The target was a WGR domain-containing protein from Methylococcaceae, possibly a single domain of it.

Target sequence: MLTPVAYLEARDPARNIHRAYSIAYGQDLFGNWIVETTYGRIGAKGRTIVTIVGNEDEALKYVQKSLKRRQTAPKRIGVGYENRQS

Starting nanobody binder, numbered sequentially along the chain: DVQLVESGGGLVQAGGSLGLSCAASGTSAKALSWGWYRQAPGKQREMVATSPLLLSPNYADSAKGRFTISRDNAKNTVYLQMNSLKPEDTAVYYCNYRILSSALTIYDYWGQGTQVTVSS

Every structure and outcome here came from computational prediction, and none was measured at the bench.

## Mutant 1

The binder's mutations were Leu55 to Lys and Asn58 to Asp in CDR2, and Arg98 to Phe in CDR3. Leu55 had rested against target Met1, Leu2 and Thr3, and Asn58 against target Trp33. Arg98 had formed a salt bridge with target Asp57 and touched Leu60.

Compared with the starting design, this mutant produced looser predicted binding. It had no reliable placement on the target. Removing the salt bridge or adding charges beside nonpolar groups could each have been responsible.

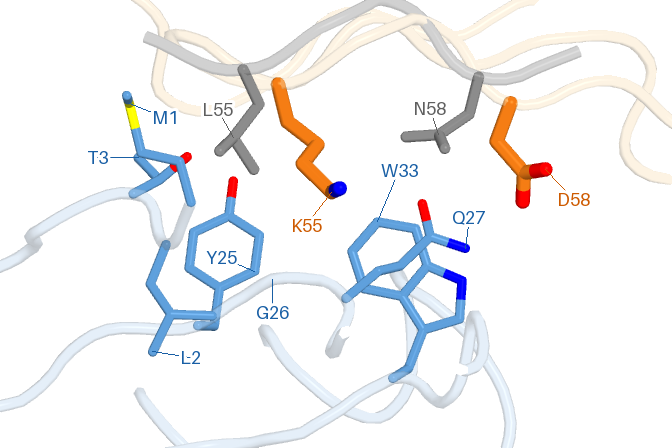
Leu55 to Lys and Asn58 to Asp near target Met1, Leu2, Thr3 and Trp33, with old side chains gray, new ones orange and target residues blue. Throughout, dashed lines are the polar contacts of just the one model drawn; only those that persist from model to model count as bonds in the text.

## Mutant 2

Binder Leu32 (CDR1) went to Ile, Leu53 (CDR2) to Val and Leu104 (CDR3) to Ile. These leucines had touched target Val5, Thr3, and Leu8 with Asn83, respectively. The backbones of the first two also hydrogen-bonded to target Tyr25 and Thr3.

The mutant's predicted affinity sank far below that of the starting design, and its position was uncertain. All three replacements branch close to the backbone, so shape may have mattered even with hydrophobicity preserved.

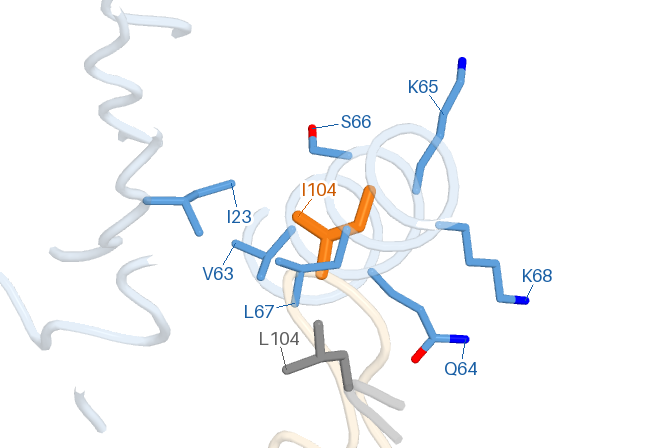
Leu104 to Ile, overlaid on the earlier design's pose, near target Val63, Gln64 and Leu67.

## Mutant 3

This mutant combined binder Leu32 to Ser, Leu55 to Val and Arg98 to Asn. The old residues had met target Val5 and Tyr25, the target's first three residues, and target Asp57 and Leu60, respectively.

The mutations greatly weakened predicted binding, leaving no dependable model of the complex. Ser offers little nonpolar surface and Asn cannot form a salt bridge, but the individual costs were not separated.

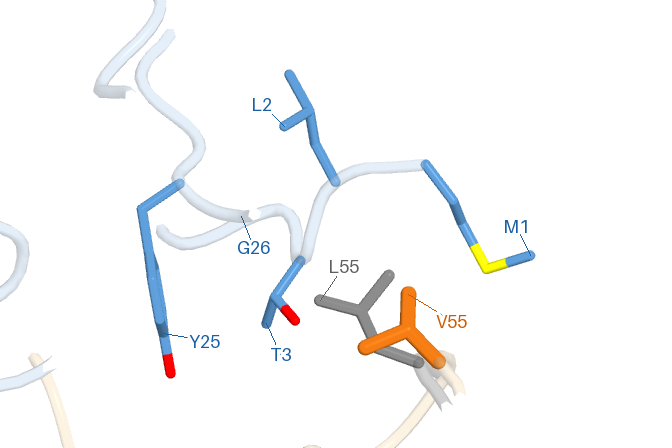
Leu55 to Val, overlaid on the earlier design's pose, near target Met1, Leu2 and Thr3.

## Mutant 4

The binder received Leu54 to Lys and Ser56 to Ile in CDR2, and Thr105 to Ile in CDR3. Leu54 had leaned on target Pro4, while the other two had no consistent contact.

For this combination, predicted binding improved, and it became the best design so far. Lys54 still met target Pro4, Ile56 stayed clear, and Ile105 grazed target Gln64 and Gln71. The backbone of binder Leu104 gained a hydrogen bond to target Gln64, while that of Leu32 lost its bond to target Tyr25. CDR3 may have seated better against the helix, though no single mutation could be credited.

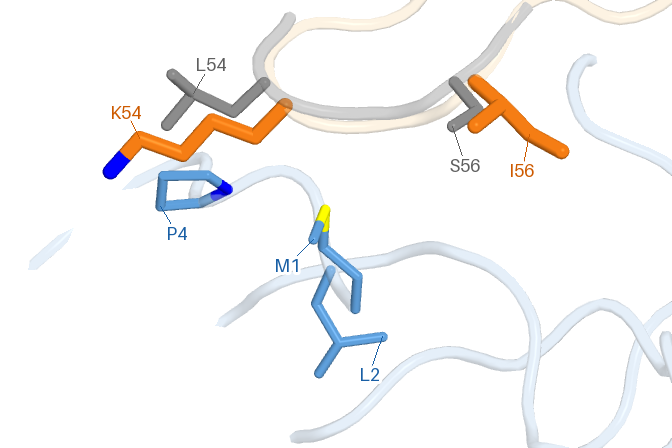
Leu54 to Lys and Ser56 to Ile, with target Met1, Leu2 and Pro4.

## Mutant 5

Binder Leu104 to Ile was tried alone. The leucine had touched target Leu8 and hydrogen-bonded through its backbone to target Gln64.

This mutation tended to worsen predicted binding relative to the best design so far. Ile104 touched target Leu8 and Leu67, and its backbone bonded to target Gln71 instead. The earlier branch of Ile probably changed how the loop sat on the helix.

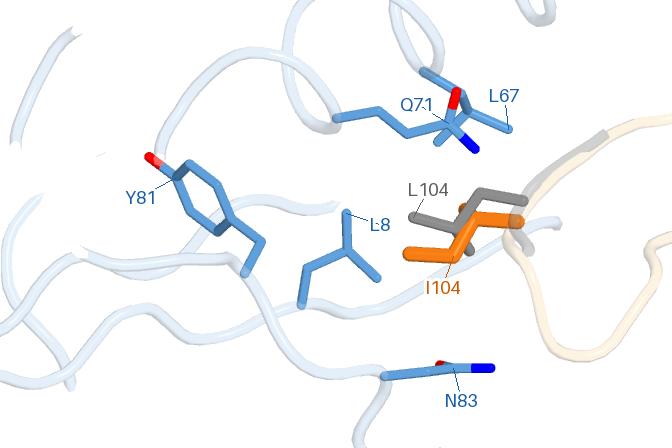
Leu104 to Ile among target Leu8, Leu67, Gln71 and Asn83.

## Mutant 6

The binder's mutations were Leu53 to Tyr, Leu55 to Phe and Ile106 to Glu. Leu53 had made a backbone hydrogen bond to target Thr3, and Leu55 had touched target Met1 and Leu2. Ile106, in CDR3, had lain against target Val63 and Gln64, with a backbone bond to the latter.

Following these mutations, predicted binding was sharply reduced, and the binder could not be placed reliably. Crowding by the aromatic rings and a charge beside target Val63 were both plausible causes.

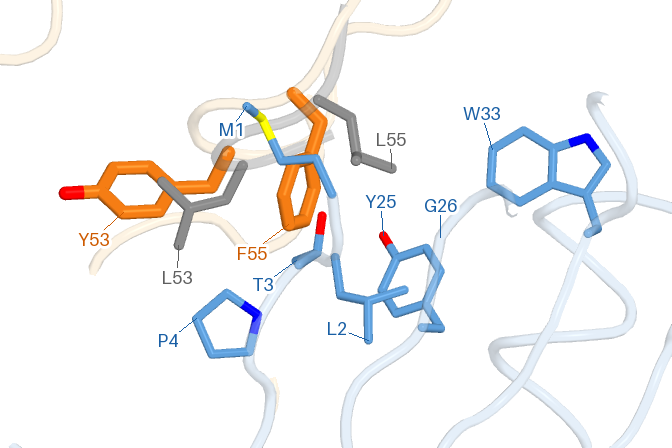
Leu53 to Tyr and Leu55 to Phe, overlaid on the earlier design's pose, near target Met1, Leu2, Thr3 and Pro4.

## Mutant 7

Binder Ile105, which had only brushed target Gln64 and Gln71, went to His.

Against the best design so far, this produced looser predicted binding. His105 lightly touched target Tyr7 and Gly43 instead, and binder Leu53 gained contact with target Thr3. Such faint contacts did not explain the loss.

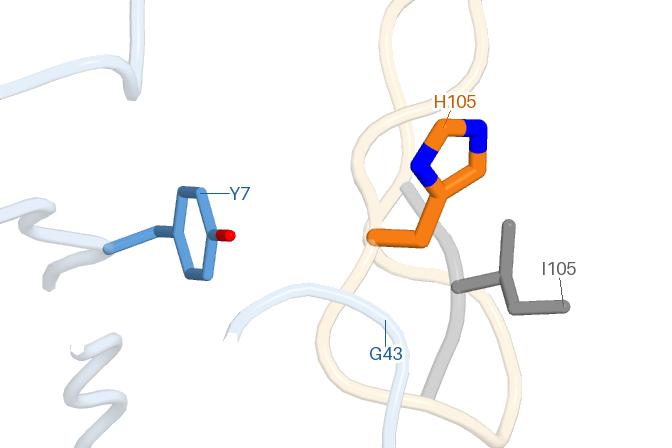
Ile105 to His, with the old binder overlaid on the new pose, near target Tyr7 and Gly43.

## Mutant 8

Binder Ala103 in CDR3 went to Ile. Its backbone had hydrogen-bonded to target Gln71.

The mutant's predicted affinity stayed about level with the best design so far, and the mutation was not kept. Ile103 made the same bond. A contact through the backbone presumably depended little on the side chain.

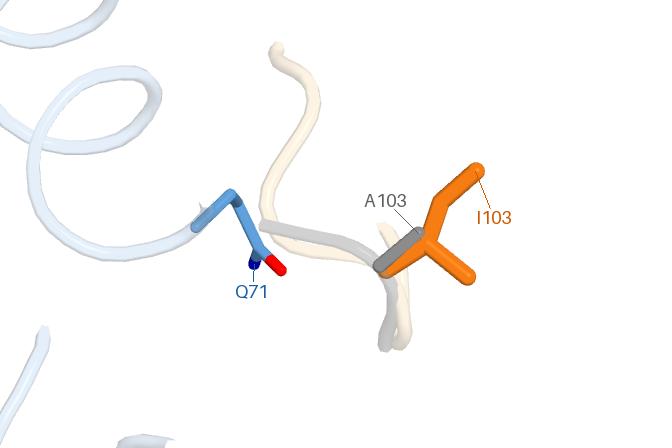
Ala103 to Ile beside target Gln71.

## Mutant 9

Binder Ser33 (CDR1) went to His, and Leu55 to Met. Ser33 had hydrogen-bonded to target Glu56, and Leu55 had touched target Met1 and Leu2.

The pair weakened predicted binding. His33 kept the bond, and Met55 kept its neighbors while also reaching target Gly26. With those contacts preserved, the cause remained unclear.

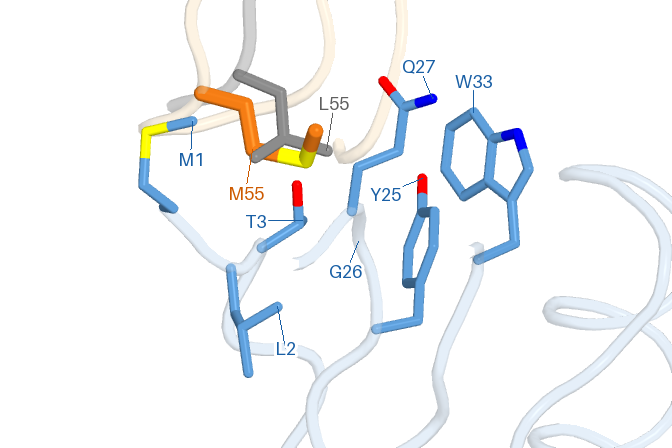
Leu55 to Met near target Met1, Leu2 and Gly26.

## Mutant 10

The binder received Ala29 to Lys and Trp34 to Met, both in CDR1. Neither old residue had been in regular contact with the target.

With these mutations, predicted binding improved, making this the best design so far. Neither new residue engaged the target, and binder Ala103 lost its backbone bond to target Gln71. The contacts gave no explanation, although an indirect effect on the binder's shape was possible.

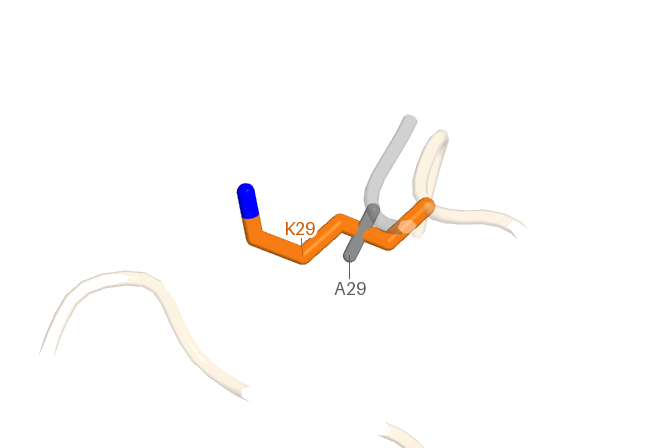
Ala29 to Lys, with no target residue close enough to draw.

## Mutant 11

Binder Leu55, which had lain along target Met1, Leu2 and Thr3, went to Gly.

This mutation tended to improve predicted binding and was carried forward. Gly55 had no lasting contact, and the binder shifted. Its framework Tyr37 exchanged a hydrogen bond with target Asp57 for one with Glu56, against which it also rested. Binder Ser33 and Thr50 released target Glu56, and framework Met47 met target Trp33.

Glycine's small size and flexibility may have let the binder settle into this arrangement. Lys, Val, Phe and Met would not have offered that freedom, though they were tried only in combinations.

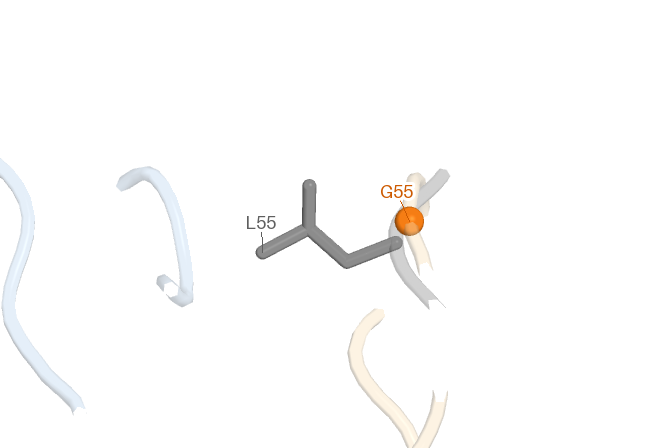
Leu55 to Gly, with the old binder overlaid on the new pose and no target residue close enough to draw.

## Mutant 12

Binder Leu100 in CDR3 went to Lys. The leucine had sat against target Val5.

Following this mutation, predicted binding was greatly reduced, and no trustworthy pose emerged. The likely reason was that a charged group, costly to strip of water, had replaced a hydrophobic partner for the valine.

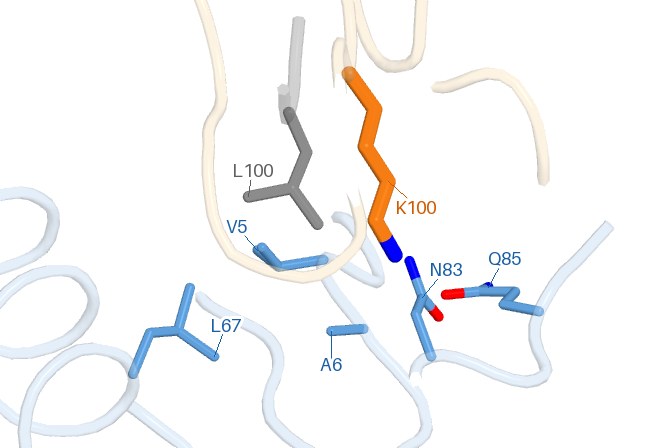
Leu100 to Lys, overlaid on the earlier design's pose, near target Val5, Ala6 and Leu67.

## Mutant 13

Binder Lys54 went to Ile, and Arg98 to Lys. Lys54 had just grazed target Pro4. Arg98 had formed a salt bridge with target Glu56, hydrogen-bonded to Tyr25 and touched Leu60.

The pair produced far looser predicted binding than the best design so far. The binder moved, and Ile54 lay along target Met1, Leu2 and Thr3, with a backbone bond to Thr3. Lys98 retained only target Leu60, and the contacts of binder Tyr37 and Met47 disappeared. Lys may have been unable to span two polar partners as arginine's broad tip did, but Ile54 could also have pulled the binder away.

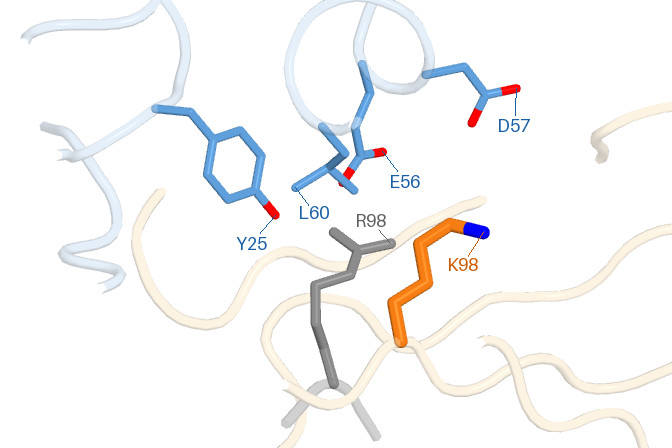
Arg98 to Lys near target Tyr25, Glu56, Asp57 and Leu60.

## Mutant 14

Binder Ile56, by now resting on target Met1, went to Leu.

The mutant's predicted affinity remained roughly level with the best design so far, so Ile stayed. Leu56 made the same contact, suggesting that side-chain shape mattered little at the target's N-terminus.

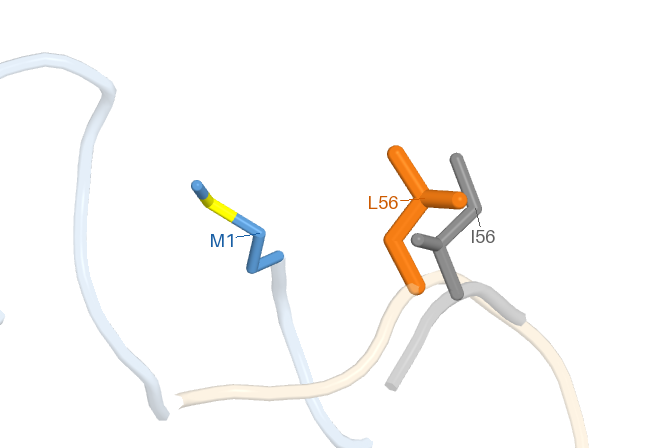
Ile56 to Leu beside target Met1.

## Mutant 15

The binder's mutations were Leu32 to Gly, Leu104 to Phe and Ile105 to Val. Leu32 had touched target Val5, and Ile105 had skimmed target Gln64. Leu104 had nestled among target Leu8, Leu67, Gln71 and Asn83, with its backbone bonded to Gln64.

Together they greatly weakened predicted binding, and the pose could not be resolved. Gly32 may have left target Val5 uncovered, or Phe104 may have been too bulky for its site.

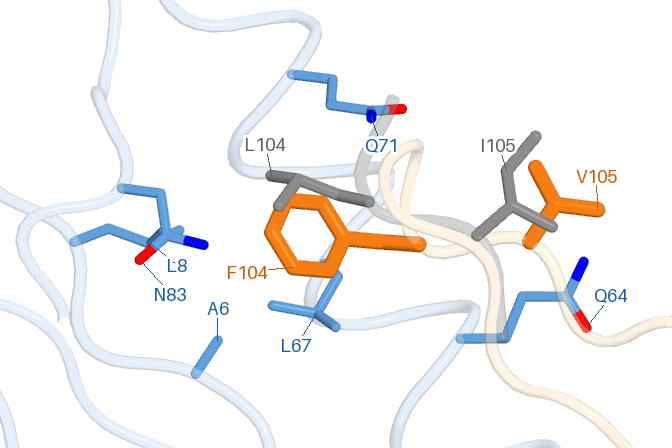
Leu104 to Phe and Ile105 to Val near target Leu8, Gln64, Leu67, Gln71 and Asn83.

## Mutant 16

Binder Ile56 went back to Ser, and Ile105 back to Thr. They had touched target Met1 and, lightly, Gln64.

Predicted binding was essentially unaffected, and the reversions were not adopted. Both new residues brushed the same partners. Binder Asn58 gained contact with target Trp33, Tyr59 a backbone bond to target Gln27, and Ile106 contact with target Leu60, while Leu104 lost target Leu67. Neither isoleucine appeared essential at this stage.

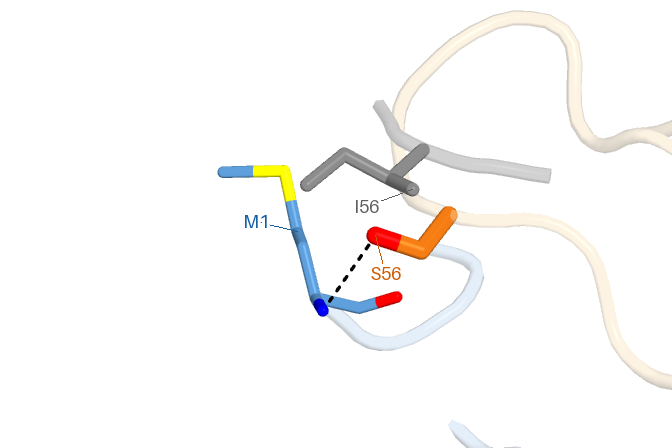
Ile56 to Ser beside target Met1.

## Mutant 17

Binder Pro52 in CDR2, which had touched target Thr3, went to Tyr.

This mutation tended to leave predicted binding alone and was set aside. Tyr52 lay against target Trp33 and Glu56 and hydrogen-bonded to the latter, while binder Tyr37 and Met47 lost those same partners. Binder Leu32 and Lys54 gained contacts around target Thr3 and Pro4. One set of interactions seemed to have substituted for another.

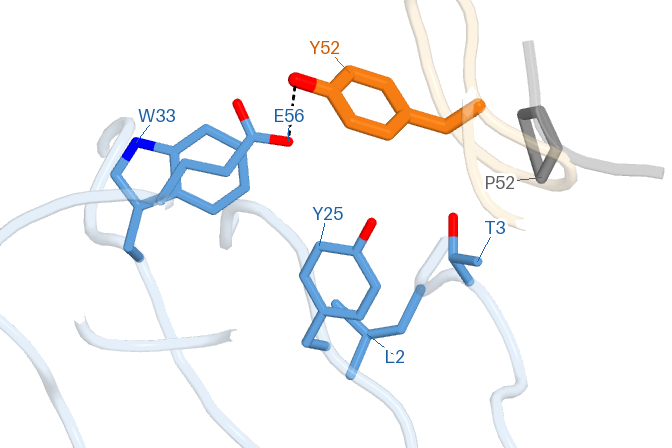
Pro52 to Tyr near target Thr3, Trp33 and Glu56.

## Mutant 18

Binder Ile106 to Glu was tried alone. The isoleucine had covered target Val63, with its backbone bonded to target Gln64.

Following the mutation, predicted binding fell steeply, with no credible placement of the binder. A carboxylate was probably ill suited to this nonpolar stretch of helix. This mutation might have been enough to account for mutant 6.

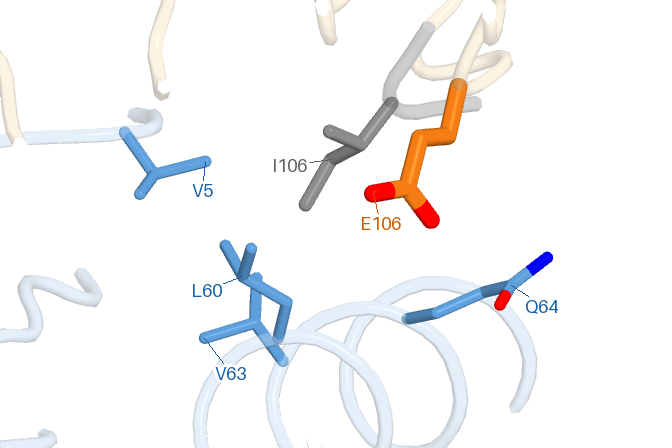
Ile106 to Glu near target Val5, Leu60, Val63 and Gln64.

## Mutant 19

Binder Lys30 (CDR1) went to Pro, and Ile105 to Thr. Lys30 had no persistent contact at this stage, and Ile105 had only brushed target Gln64.

The pair produced predicted binding about equivalent to the best design so far and was not retained. Pro30 stayed clear and Thr105 still grazed target Gln64, but the binder shifted. Its Ser33 and Thr50 regained hydrogen bonds to target Glu56, and Leu32 its backbone bond to target Tyr25, while the Tyr37 and Met47 contacts vanished. The two arrangements were apparently comparable.

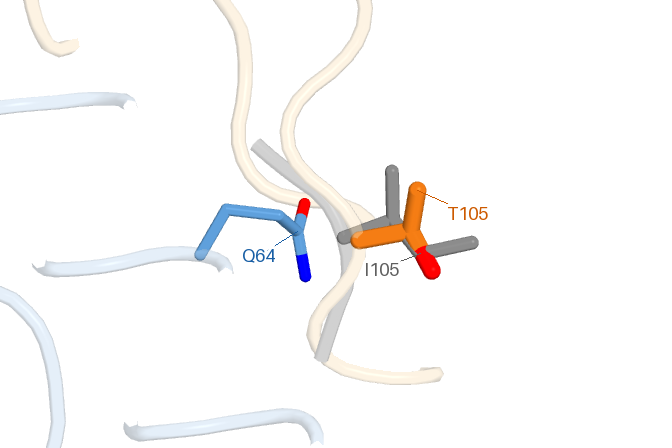
Ile105 to Thr beside target Gln64.

## The final design

The best design overall was mutant 11, which carried Ala29 to Lys, Trp34 to Met, Leu54 to Lys, Leu55 to Gly, Ser56 to Ile and Thr105 to Ile. Its predicted binding was far better than that of the starting design, and its interface was modelled with confidence.

Final sequence: DVQLVESGGGLVQAGGSLGLSCAASGTSKKALSMGWYRQAPGKQREMVATSPLKGIPNYADSAKGRFTISRDNAKNTVYLQMNSLKPEDTAVYYCNYRILSSALIIYDYWGQGTQVTVSS

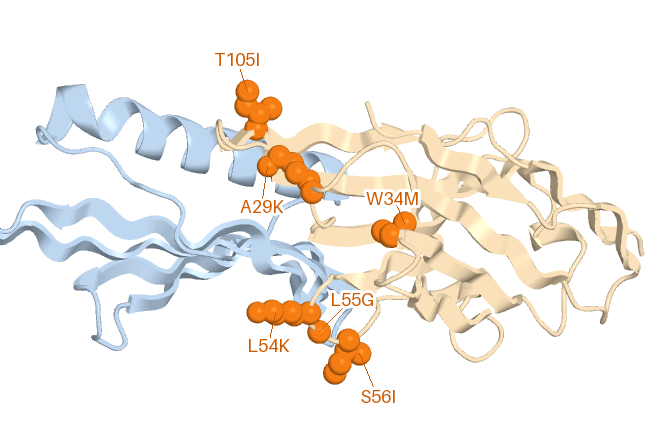
The final complex, with the target pale blue, the binder pale orange and side chains that differ from the start as orange spheres.

## What the predictions favored

The predictions favored hydrophobic CDR3 side chains against the target's strands and helix: binder Leu100 on target Val5, Leu104 among target Leu8, Leu67, Gln71 and Asn83, and Ile106 on target Val63. The backbones of the last two also bonded to target Gln64. Lys100 and Glu106 were each very costly, and even Ile at 104 was disfavored.

Binder Arg98 linked target Glu56, Tyr25 and Leu60, and binder Leu32 also covered target Val5. Both looked worth preserving, although they were only ever replaced alongside other residues. Target Glu56 accepted several hydrogen-bond donors, with binder Tyr37 serving in the final design while Met47 met target Trp33.

In CDR2, Gly was favored over Leu at binder position 55, while Pro52, Ile56 and Asn58 held the target's N-terminal strand. Binder positions 52, 56 and 103 tolerated the changes tried, and 105 accepted Ile or Thr but was worse with His. Above all, the predictions favored keeping charge away from target Val5 and Val63, preserving leucine's shape at binder position 104, and keeping a polar partner on target Glu56.